The target is Prokaryotic-type class I peptide chain release factors domain-containing protein, from Lentisphaerota.

Target sequence: MDSANANTHRDQWLSMSDDELFRLCRCDTRRGVGPGGQKRNKTESAVQLTHHLTGVSAMDDSSRSQHLNRQHALRKLRMEIALAIRLETTPTPTTEATAAEHAPSVNNALFALWAAHALDALHAADYRIADAAAALGMSTGRFNKELAKSPALWQKINQERTKRNLPPLRQ

Starting minibinder: SYDDLSDDDRALIALFKRLYGVLVELFQQAPTDAVVAQIEAYNDAMIKVVAAMSDEAFAKVPLTPNLRAYMKRMRKEEQERQRQ

This is the structural model for those sequences.
């Protein structure tokens, strides 16, 4: 079975609208805590999204609004897809979100697309930051500032650097 | 290898792979109402197939960690539903 080959469409998923991406997911609604636990807020509006093809999942229960929790879960899901799926870097036309010297803001839906490409460059460079920054046409300092915008991205990078016996990134 | 599995388990693994191949093709299409309905139908069929596998067969299906976690959760829920 060729589940890794299915991942070649990662950028399409990360570029879709929220409505389009949602339609590719299994949506489960439930309480944020299992039976027997006392939550300060009892939330029946929790949303868990699972991308049908990859199994990548994200959940949000931060509000009483299922609609808002769905939006938050979709943003988290985009990041989880970006963190989970590596593609080899190839010379292809760059989207506006990936061609810019700056990453989109962390609240922009396209931040995860930028993060996915940043992680691809890091993976190809064996997580050496300066080499990855050069491959993206960014200074090392600028690249570090953009990576630091997302704690999840920063944590992923440091996990991978630890596996390679590299010192963690420091701000 | 699948050599130690029953004939039924080998057939279920082959069926799962065929269903997943169709799911891959569906994900390459625009998510119209018709395509989304097919995605859901194939996903439901895949869940029923993994629910029918022995534990040994399911462990041997080559899945990424995320897909394995998803199929494992759905397999358990489907097996529990079938007991009722």
């Amino acid at each position: 079975m060729d589940s890794a080959n299915a991942n070649t469409h990662r950028d399409q998923w990360l570029s879709m609208s929220d409505d389009e991406l949602f339609r590719l997911c299994r949506c489960d609604t439930r309480r944020g805590v299992g039976p027997g636990g006392q939550k300060r807020n009892k939330t029946e509006s929790a949303v868990q999204l699972t991308h049908h093809l990859t199994g990548v999942s994200a959940m949000d229960d931060s509000s009483r609004s299922q609609h808002l929790n769905r939006q938050h879960a979709l943003r988290k899901l985009r990041m989880e897809i970006a963190l989970a799926i590596r593609l080899e870097t190839t010379p292809t036309p760059t989207t506006e979100a990936t061609a810019a010297e700056h990453a989109p803001s962390v609240n922009n839906a396209l931040f995860a697309l930028w993060a996915a490409h940043a992680l691809d460059a890091l993976h190809a460079a064996d997580y050496r930051i300066a080499d990855a920054a050069a491959a993206l046409g960014m200074s090392t300092g600028r690249f570090n500032k953009e990576l630091a915008k997302s704690p999840a991205l920063w944590q992923k990078i440091n996990q991978e650097r630890t596996k390679r016996n590299l010192p963690p990134l420091r701000q | 290898s699948y050599d130690d599995l029953s004939d039924d388990d080998r057939a279920l693994i082959a069926l799962f792979k065929r269903l997943y191949g169709v799911l891959v093709e569906l994900f390459q299409q625009a998510p119209t109402d018709a395509v989304v309905a097919q995605i859901e139908a194939y996903n439901d069929a895949m869940i029923k197939v993994v629910a029918a596998m022995s534990d040994e067969a399911f462990a041997k299906v080559p899945l990424t960690p995320n897909l394995r976690a998803y199929m494992k959760r759905m397999r358990k829920e489907e097996q529990e539903r079938q007991r009722q």

Every structure and binding outcome here is computed rather than measured.

## Candidate 1

We begin with Phe27Tyr/Asp33Ser/Val36Thr. The binder's Phe27 sits among the target's Trp13, Leu24, His51, His52 and Leu53. Our Asp33 forms a salt bridge with target Arg23, and our Val36 rests against that arginine.

Computed binding goes down sharply, and the binder cannot be placed reliably. Losing the charge pair while making two nonpolar contacts more polar may be responsible.

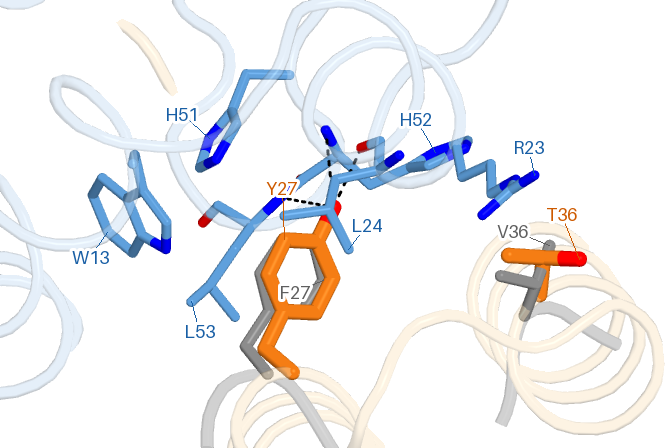
Phe27Tyr and Val36Thr near target Trp13, Arg23 and His52, with old side chains gray, new ones orange and target residues blue. Only one of the repeated predictions is pictured each time, with dashes for its possible hydrogen bonds; the text counts only contacts that most of the models share.

## Candidate 2

Next comes Phe16Asp/Tyr20Asp/Leu23Trp, all in the binder's first helix. Phe16 touches target Met1, Leu23 touches target Leu53, and Tyr20 reaches both, plus Ser3, while hydrogen bonding to the Leu53 backbone.

This is a poorer predicted binder. The tryptophan meets target His52 and Leu53, but the aspartates contribute little, and our Phe27 loses target Trp13 and His51. Short, charged side chains probably cannot cover what the rings did.

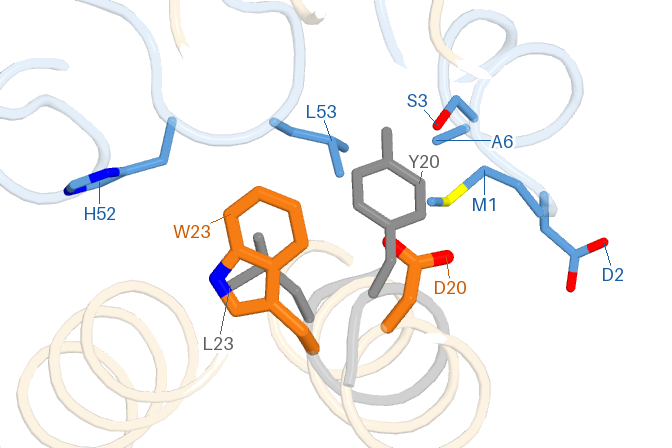
Tyr20Asp and Leu23Trp beside target Met1, Asp2, His52 and Leu53.

## Candidate 3

Now consider Tyr20Phe/Phe27Leu/Tyr70Leu. Tyr20 bonds to the target's backbone, and Phe27 occupies the pocket by target Trp13. Tyr70, in our fourth helix, lies across target Arg26, Thr50, His52 and Gly55, hydrogen bonding to the histidine.

It underperforms badly in silico, leaving no trustworthy arrangement to inspect. Several aromatic contacts change together, so we cannot divide the blame.

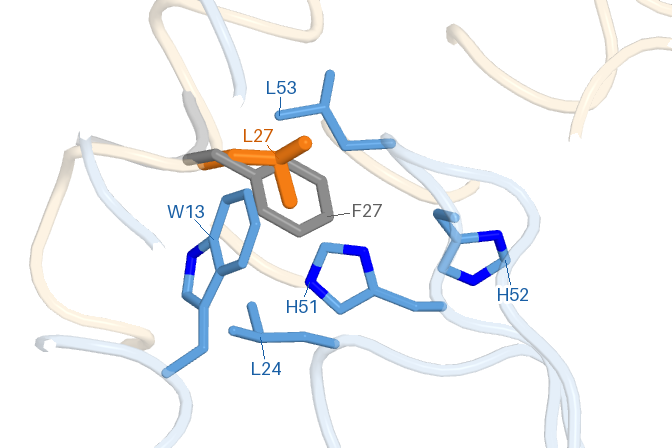
Phe27Leu laid onto the earlier design's pose, among target Trp13, Leu24 and Leu53.

## Candidate 4

With Thr32Ser/Glu40Met/Leu67Tyr, the first two positions only graze target Arg23 and His52, respectively. Our Leu67, in the fourth helix, leans on target Thr54, and their backbones share a hydrogen bond.

The combination is predicted to destabilize the complex greatly. The geometry is uncertain, but a bulky ring at 67 might disturb that close backbone approach.

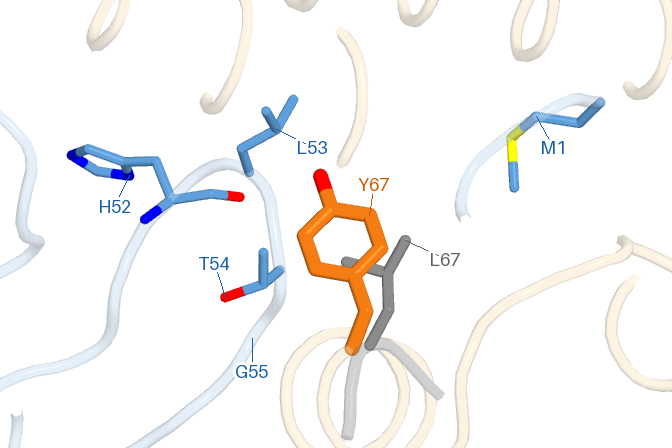
Leu67Tyr overlaid on the earlier design's pose, near target Leu53, Thr54 and Gly55.

## Candidate 5

Take Tyr20His/Leu23Lys/Glu40Asp. Our Tyr20 and Leu23 both cover target Leu53, while Glu40 brushes target His52.

We get a far poorer predicted binder, and it shifts on the target. The lysine keeps contact with target Leu53 and bonds to the His52 backbone, but the other new residues make only glancing contact. That bond apparently cannot repay the lost hydrophobic cover.

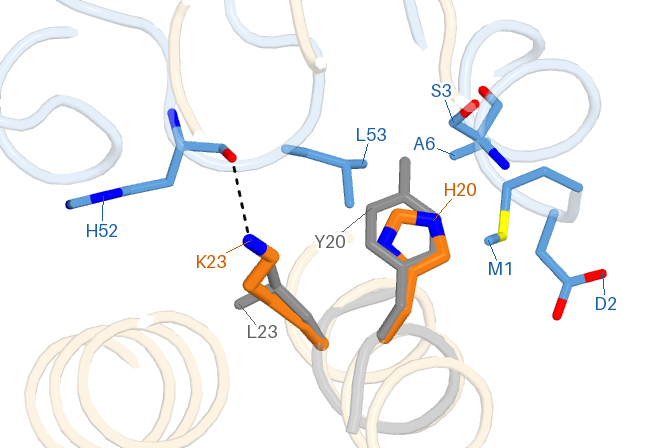
Tyr20His and Leu23Lys with target Met1, His52 and Leu53.

## Candidate 6

In Phe27Ser/Glu40Leu/Asn43Gln, we change the ring in the target's Trp13 pocket and two second-helix residues facing target His52. Glu40 skims that histidine, while Asn43 sits against it and makes a hydrogen bond.

The set is predicted to be strongly deleterious, with no dependable placement. An emptied pocket is a plausible cause, though the other swaps could contribute.

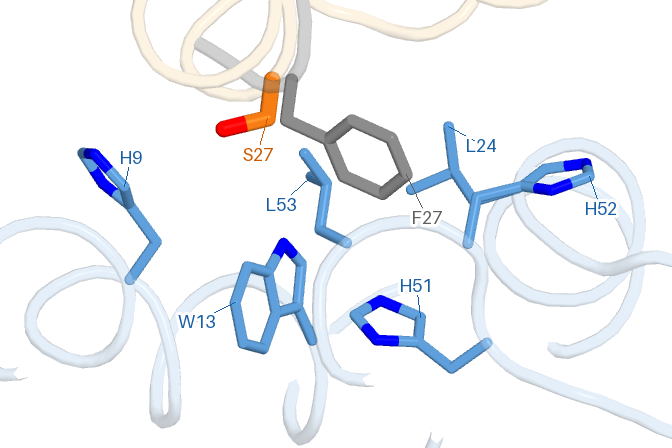
Phe27Ser surrounded by target His9, Trp13, Leu24 and Leu53.

## Candidate 7

Here is Leu23Lys/Leu67Phe/Arg73His. The leucines contact target Leu53 and Thr54, respectively. Our Arg73 pairs with target Asp28 and bonds to Thr50, although the target's positive Arg26 and Arg30 lie close.

Computed binding falls steeply, and no reliable complex emerges. We may be paying both for disturbed leucine contacts and for a lost salt bridge.

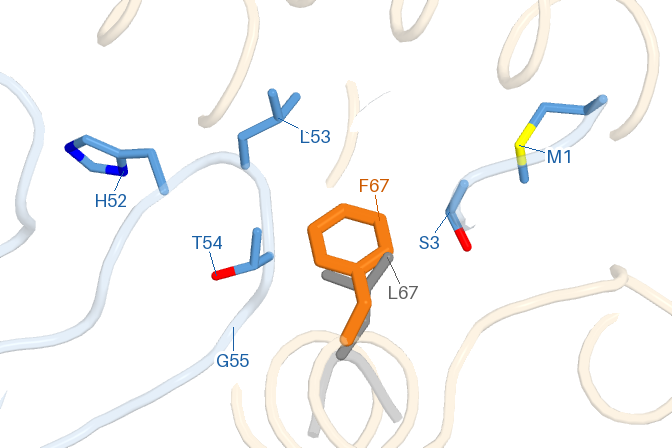
Leu67Phe next to target Leu53, Thr54 and Gly55.

## Candidate 8

We turn to Asn43Ser. This second-helix asparagine touches target His52 and hydrogen bonds to it.

The candidate outperforms the start in silico and becomes the running best, so we carry Ser43 forward. Serine keeps both interactions, while our Tyr70 lets go of target His52. Perhaps a shorter polar partner accommodates the histidine more comfortably; the contacts alone do not explain the gain.

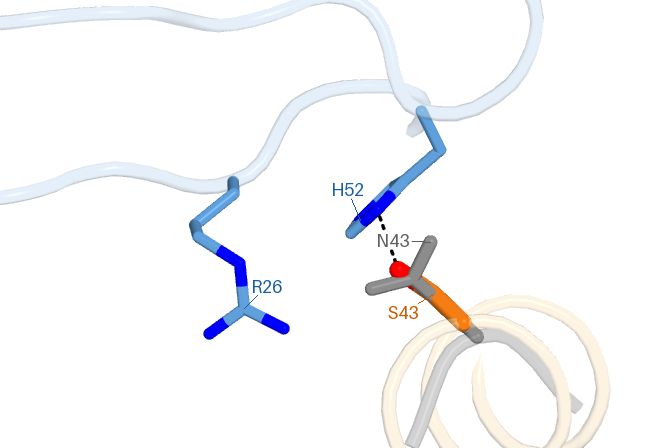
Asn43Ser with target Arg26 and His52.

## Candidate 9

On that background we try Ser54Thr/Asn66His/Arg75Ser. Only Asn66, in the fourth helix, has a steady partner, target Val56.

The trio is predicted to be neutral and is not kept. The histidine adds target Ala84, but our Tyr20 loses its bond to the target's backbone, and our Arg73 loses its bonds to target Asp28 and Thr50. Gains and losses may cancel.

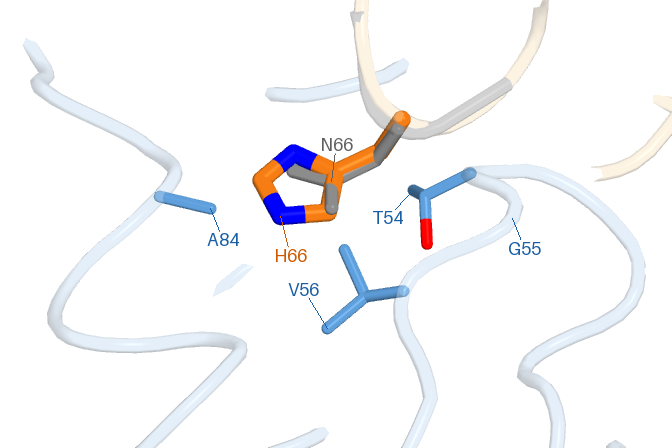
Asn66His near target Val56 and Ala84.

## Candidate 10

Now we have Phe27Asn/Ile47Leu/Leu67Ala. Phe27 fills the pocket beside target Trp13, Ile47 lightly meets target Arg26, and Leu67 holds target Thr54.

This underperforms the running best by a wide margin. The binder sits differently, with none of the new residues steadily engaged, probably because two hydrophobic supports shrink at once.

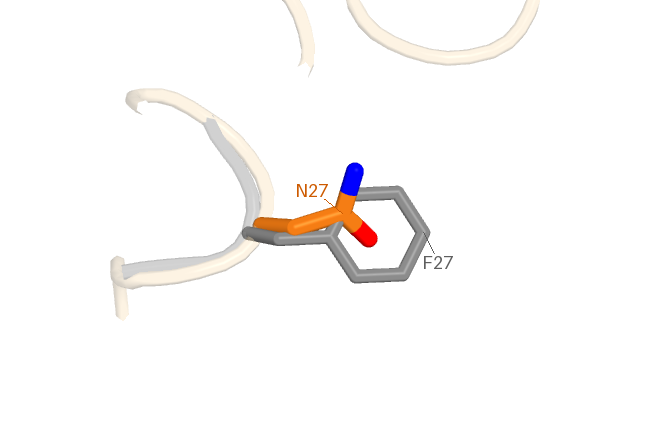
Phe27Asn with the old binder laid onto the new pose, and no target residue within drawing range.

## Candidate 11

What about Phe27Leu alone? Recall that this ring contacts target Trp13, Leu24, His51, His52 and Leu53.

The swap is predicted to destabilize the complex severely, and the binder has no convincing placement. Here we can attribute the loss to one position. Leucine is hydrophobic too, so the pocket seems to need the ring's size and flat shape.

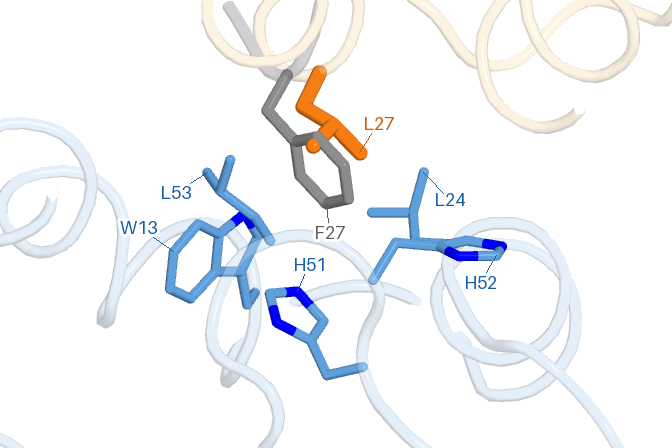
Phe27Leu amid target Trp13, Leu24, His51, His52 and Leu53.

## Candidate 12

Next we isolate Asn66His, replacing the asparagine that lies against target Val56.

Computed binding is essentially unchanged, and the running best stands. Histidine keeps the same contact, suggesting that either side chain serves.

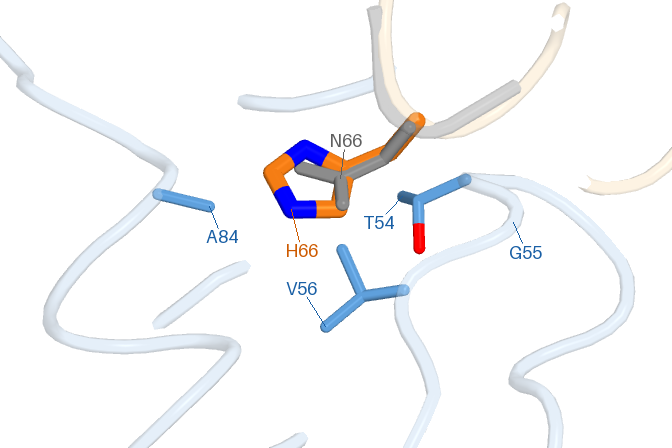
Asn66His alongside target Thr54, Gly55, Val56 and Ala84.

## Candidate 13

Consider Phe27Tyr/Asp44Glu/Arg73Ser. Besides the pocket ring, this changes Asp44, which pairs with target Arg26, and Arg73, which engages target Asp28 and Thr50.

It is a much poorer predicted binder. Tyrosine retains the pocket contacts and even bonds to the backbones of target Leu24 and His52, but our Glu44 and Ser73 have no steady partners. The missing salt bridges may be the cost, though we cannot clear the tyrosine.

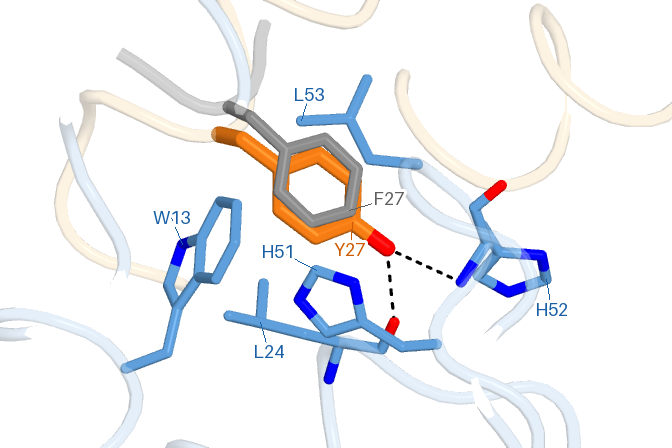
Phe27Tyr with target Trp13, Leu24 and His52.

## Candidate 14

We move to Asp8Ala/Asn66His/Glu77Arg. Asn66 touches target Val56, while Asp8 in our first helix and Glu77 in our fourth have no lasting target contact.

Computed binding goes up, and all three swaps enter the running best. Our His66 adds target Ala84, and our Arg77 forms a salt bridge with target Asp28 despite the nearby positive Arg26. Our Tyr20 loses its bond to the target's backbone. Since Asn66His alone is neutral, the new charge pair is an appealing explanation, but neither Glu77Arg nor Asp8Ala is isolated.

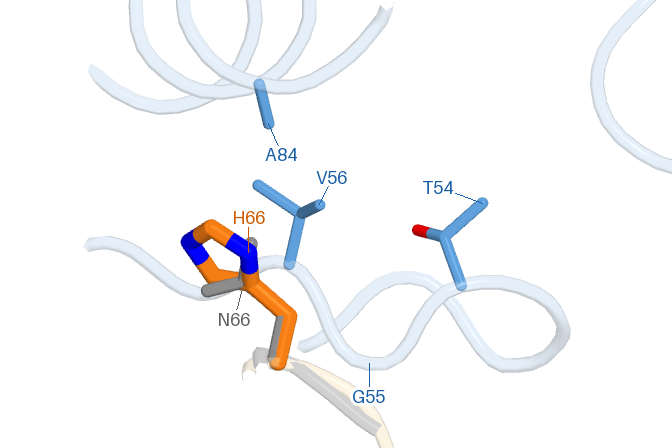
Asn66His facing target Val56 and Ala84.

## Candidate 15

Leu63Phe changes a binder loop residue that rests on target Met1.

It is predicted to be neutral, so leucine stays. The ring finds no steady partner, and our Met74 leaves target Arg26. However, our Lys17 and Pro62 engage target Met1, and our Tyr20 regains its hydrogen bond, which may compensate.

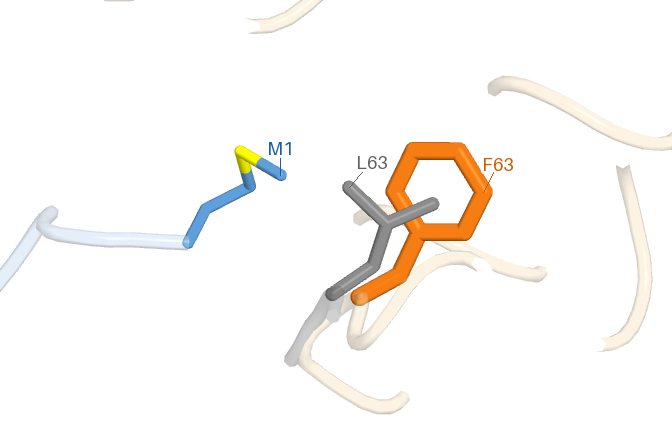
Leu63Phe and target Met1.

## Candidate 16

Now take Ile39Phe/Leu63Phe/Arg77Tyr. Ile39, in the second helix, contacts target His52, Leu63 contacts target Met1, and Arg77 pairs with target Asp28.

These swaps are predicted to be highly deleterious. Our Phe63 keeps its partner, but Phe39 meets target Leu24 instead, and Tyr77 disengages. Our Asp44 also loses target Arg26. Altered packing around target His52 and the broken salt bridges could both matter.

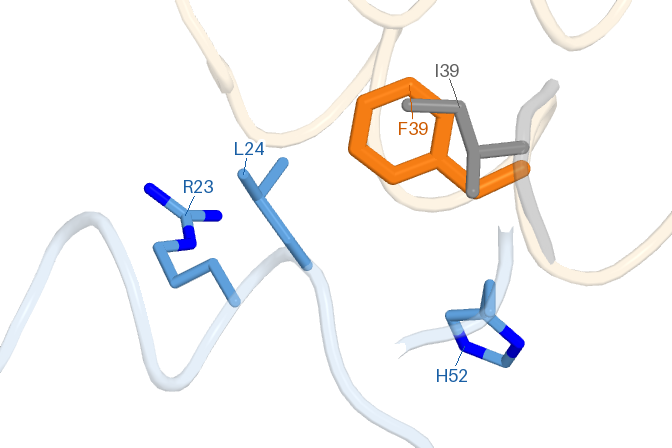
Ile39Phe among target Arg23, Leu24 and His52.

## Candidate 17

Thr64Val alters a loop residue in faint contact with target Ser3 and Thr54.

Computed binding holds roughly level, and we keep threonine. Valine just reaches target Met1 and Ser3, while our Tyr70 loses a hydrogen bond to target Arg26. This peripheral position seems to tolerate a similarly sized replacement.

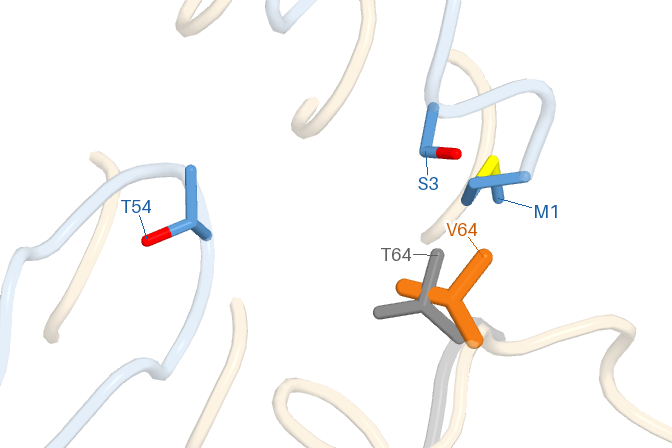
Thr64Val near target Met1, Ser3 and Thr54.

## Candidate 18

Ile47Val shortens a second-helix residue that grazes target Arg26.

It performs about equally in silico and is not adopted. Valine keeps the faint contact. Hydrogen bonds appear from our Tyr20 to target Leu53 and our Ser43 to target Arg26, evidently without much net benefit.

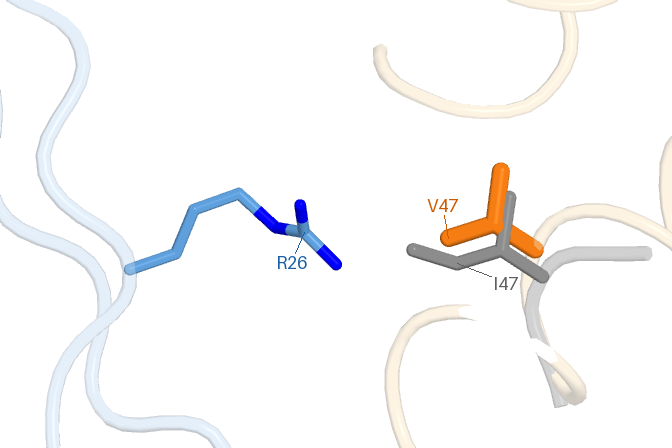
Ile47Val beside target Arg26.

## What the target wants

The overall best is candidate 14, carrying Asp8Ala/Asn43Ser/Asn66His/Glu77Arg, a far better predicted binder than the start.

Final sequence: SYDDLSDADRALIALFKRLYGVLVELFQQAPTDAVVAQIEAYSDAMIKVVAAMSDEAFAKVPLTPHLRAYMKRMRKREQERQRQ

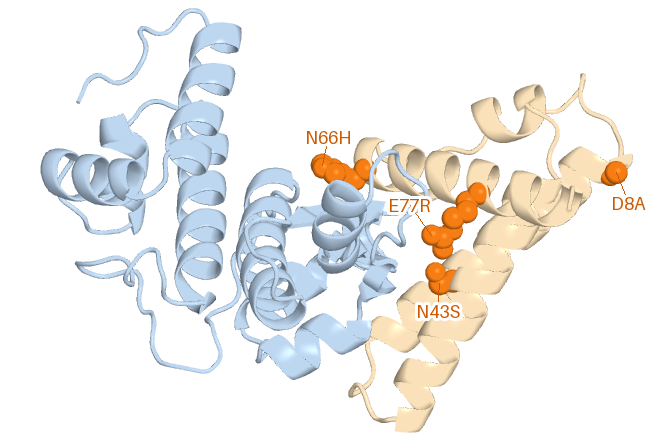
The whole final complex, with the target pale blue, the binder pale orange and side chains that differ from the start as orange spheres.

The predictions favor phenylalanine at binder position 27, in the pocket formed by target Trp13, Leu24 and His51 through Leu53. Every candidate replacing it fares much worse, although only leucine is tested alone. They also favor a small hydrogen-bonding serine at 43, facing target His52.

With less certainty, because the swaps come in groups, they favor our Tyr20 and Leu23 over target Leu53, Ile39 against target His52, Leu67 against target Thr54, and Tyr70 across target Arg26 and Thr50. The preferred design also matches charges: Asp33 with target Arg23, Asp44 with target Arg26, and Arg77 with target Asp28.

Binder positions 47, 63, 64 and 66 tolerate the single swaps tried. What the predictions discourage is shrinking the ring at 27 and, more tentatively, putting charges on the first helix's hydrophobic face, adding rings at 39 or 67, or giving up the salt bridges.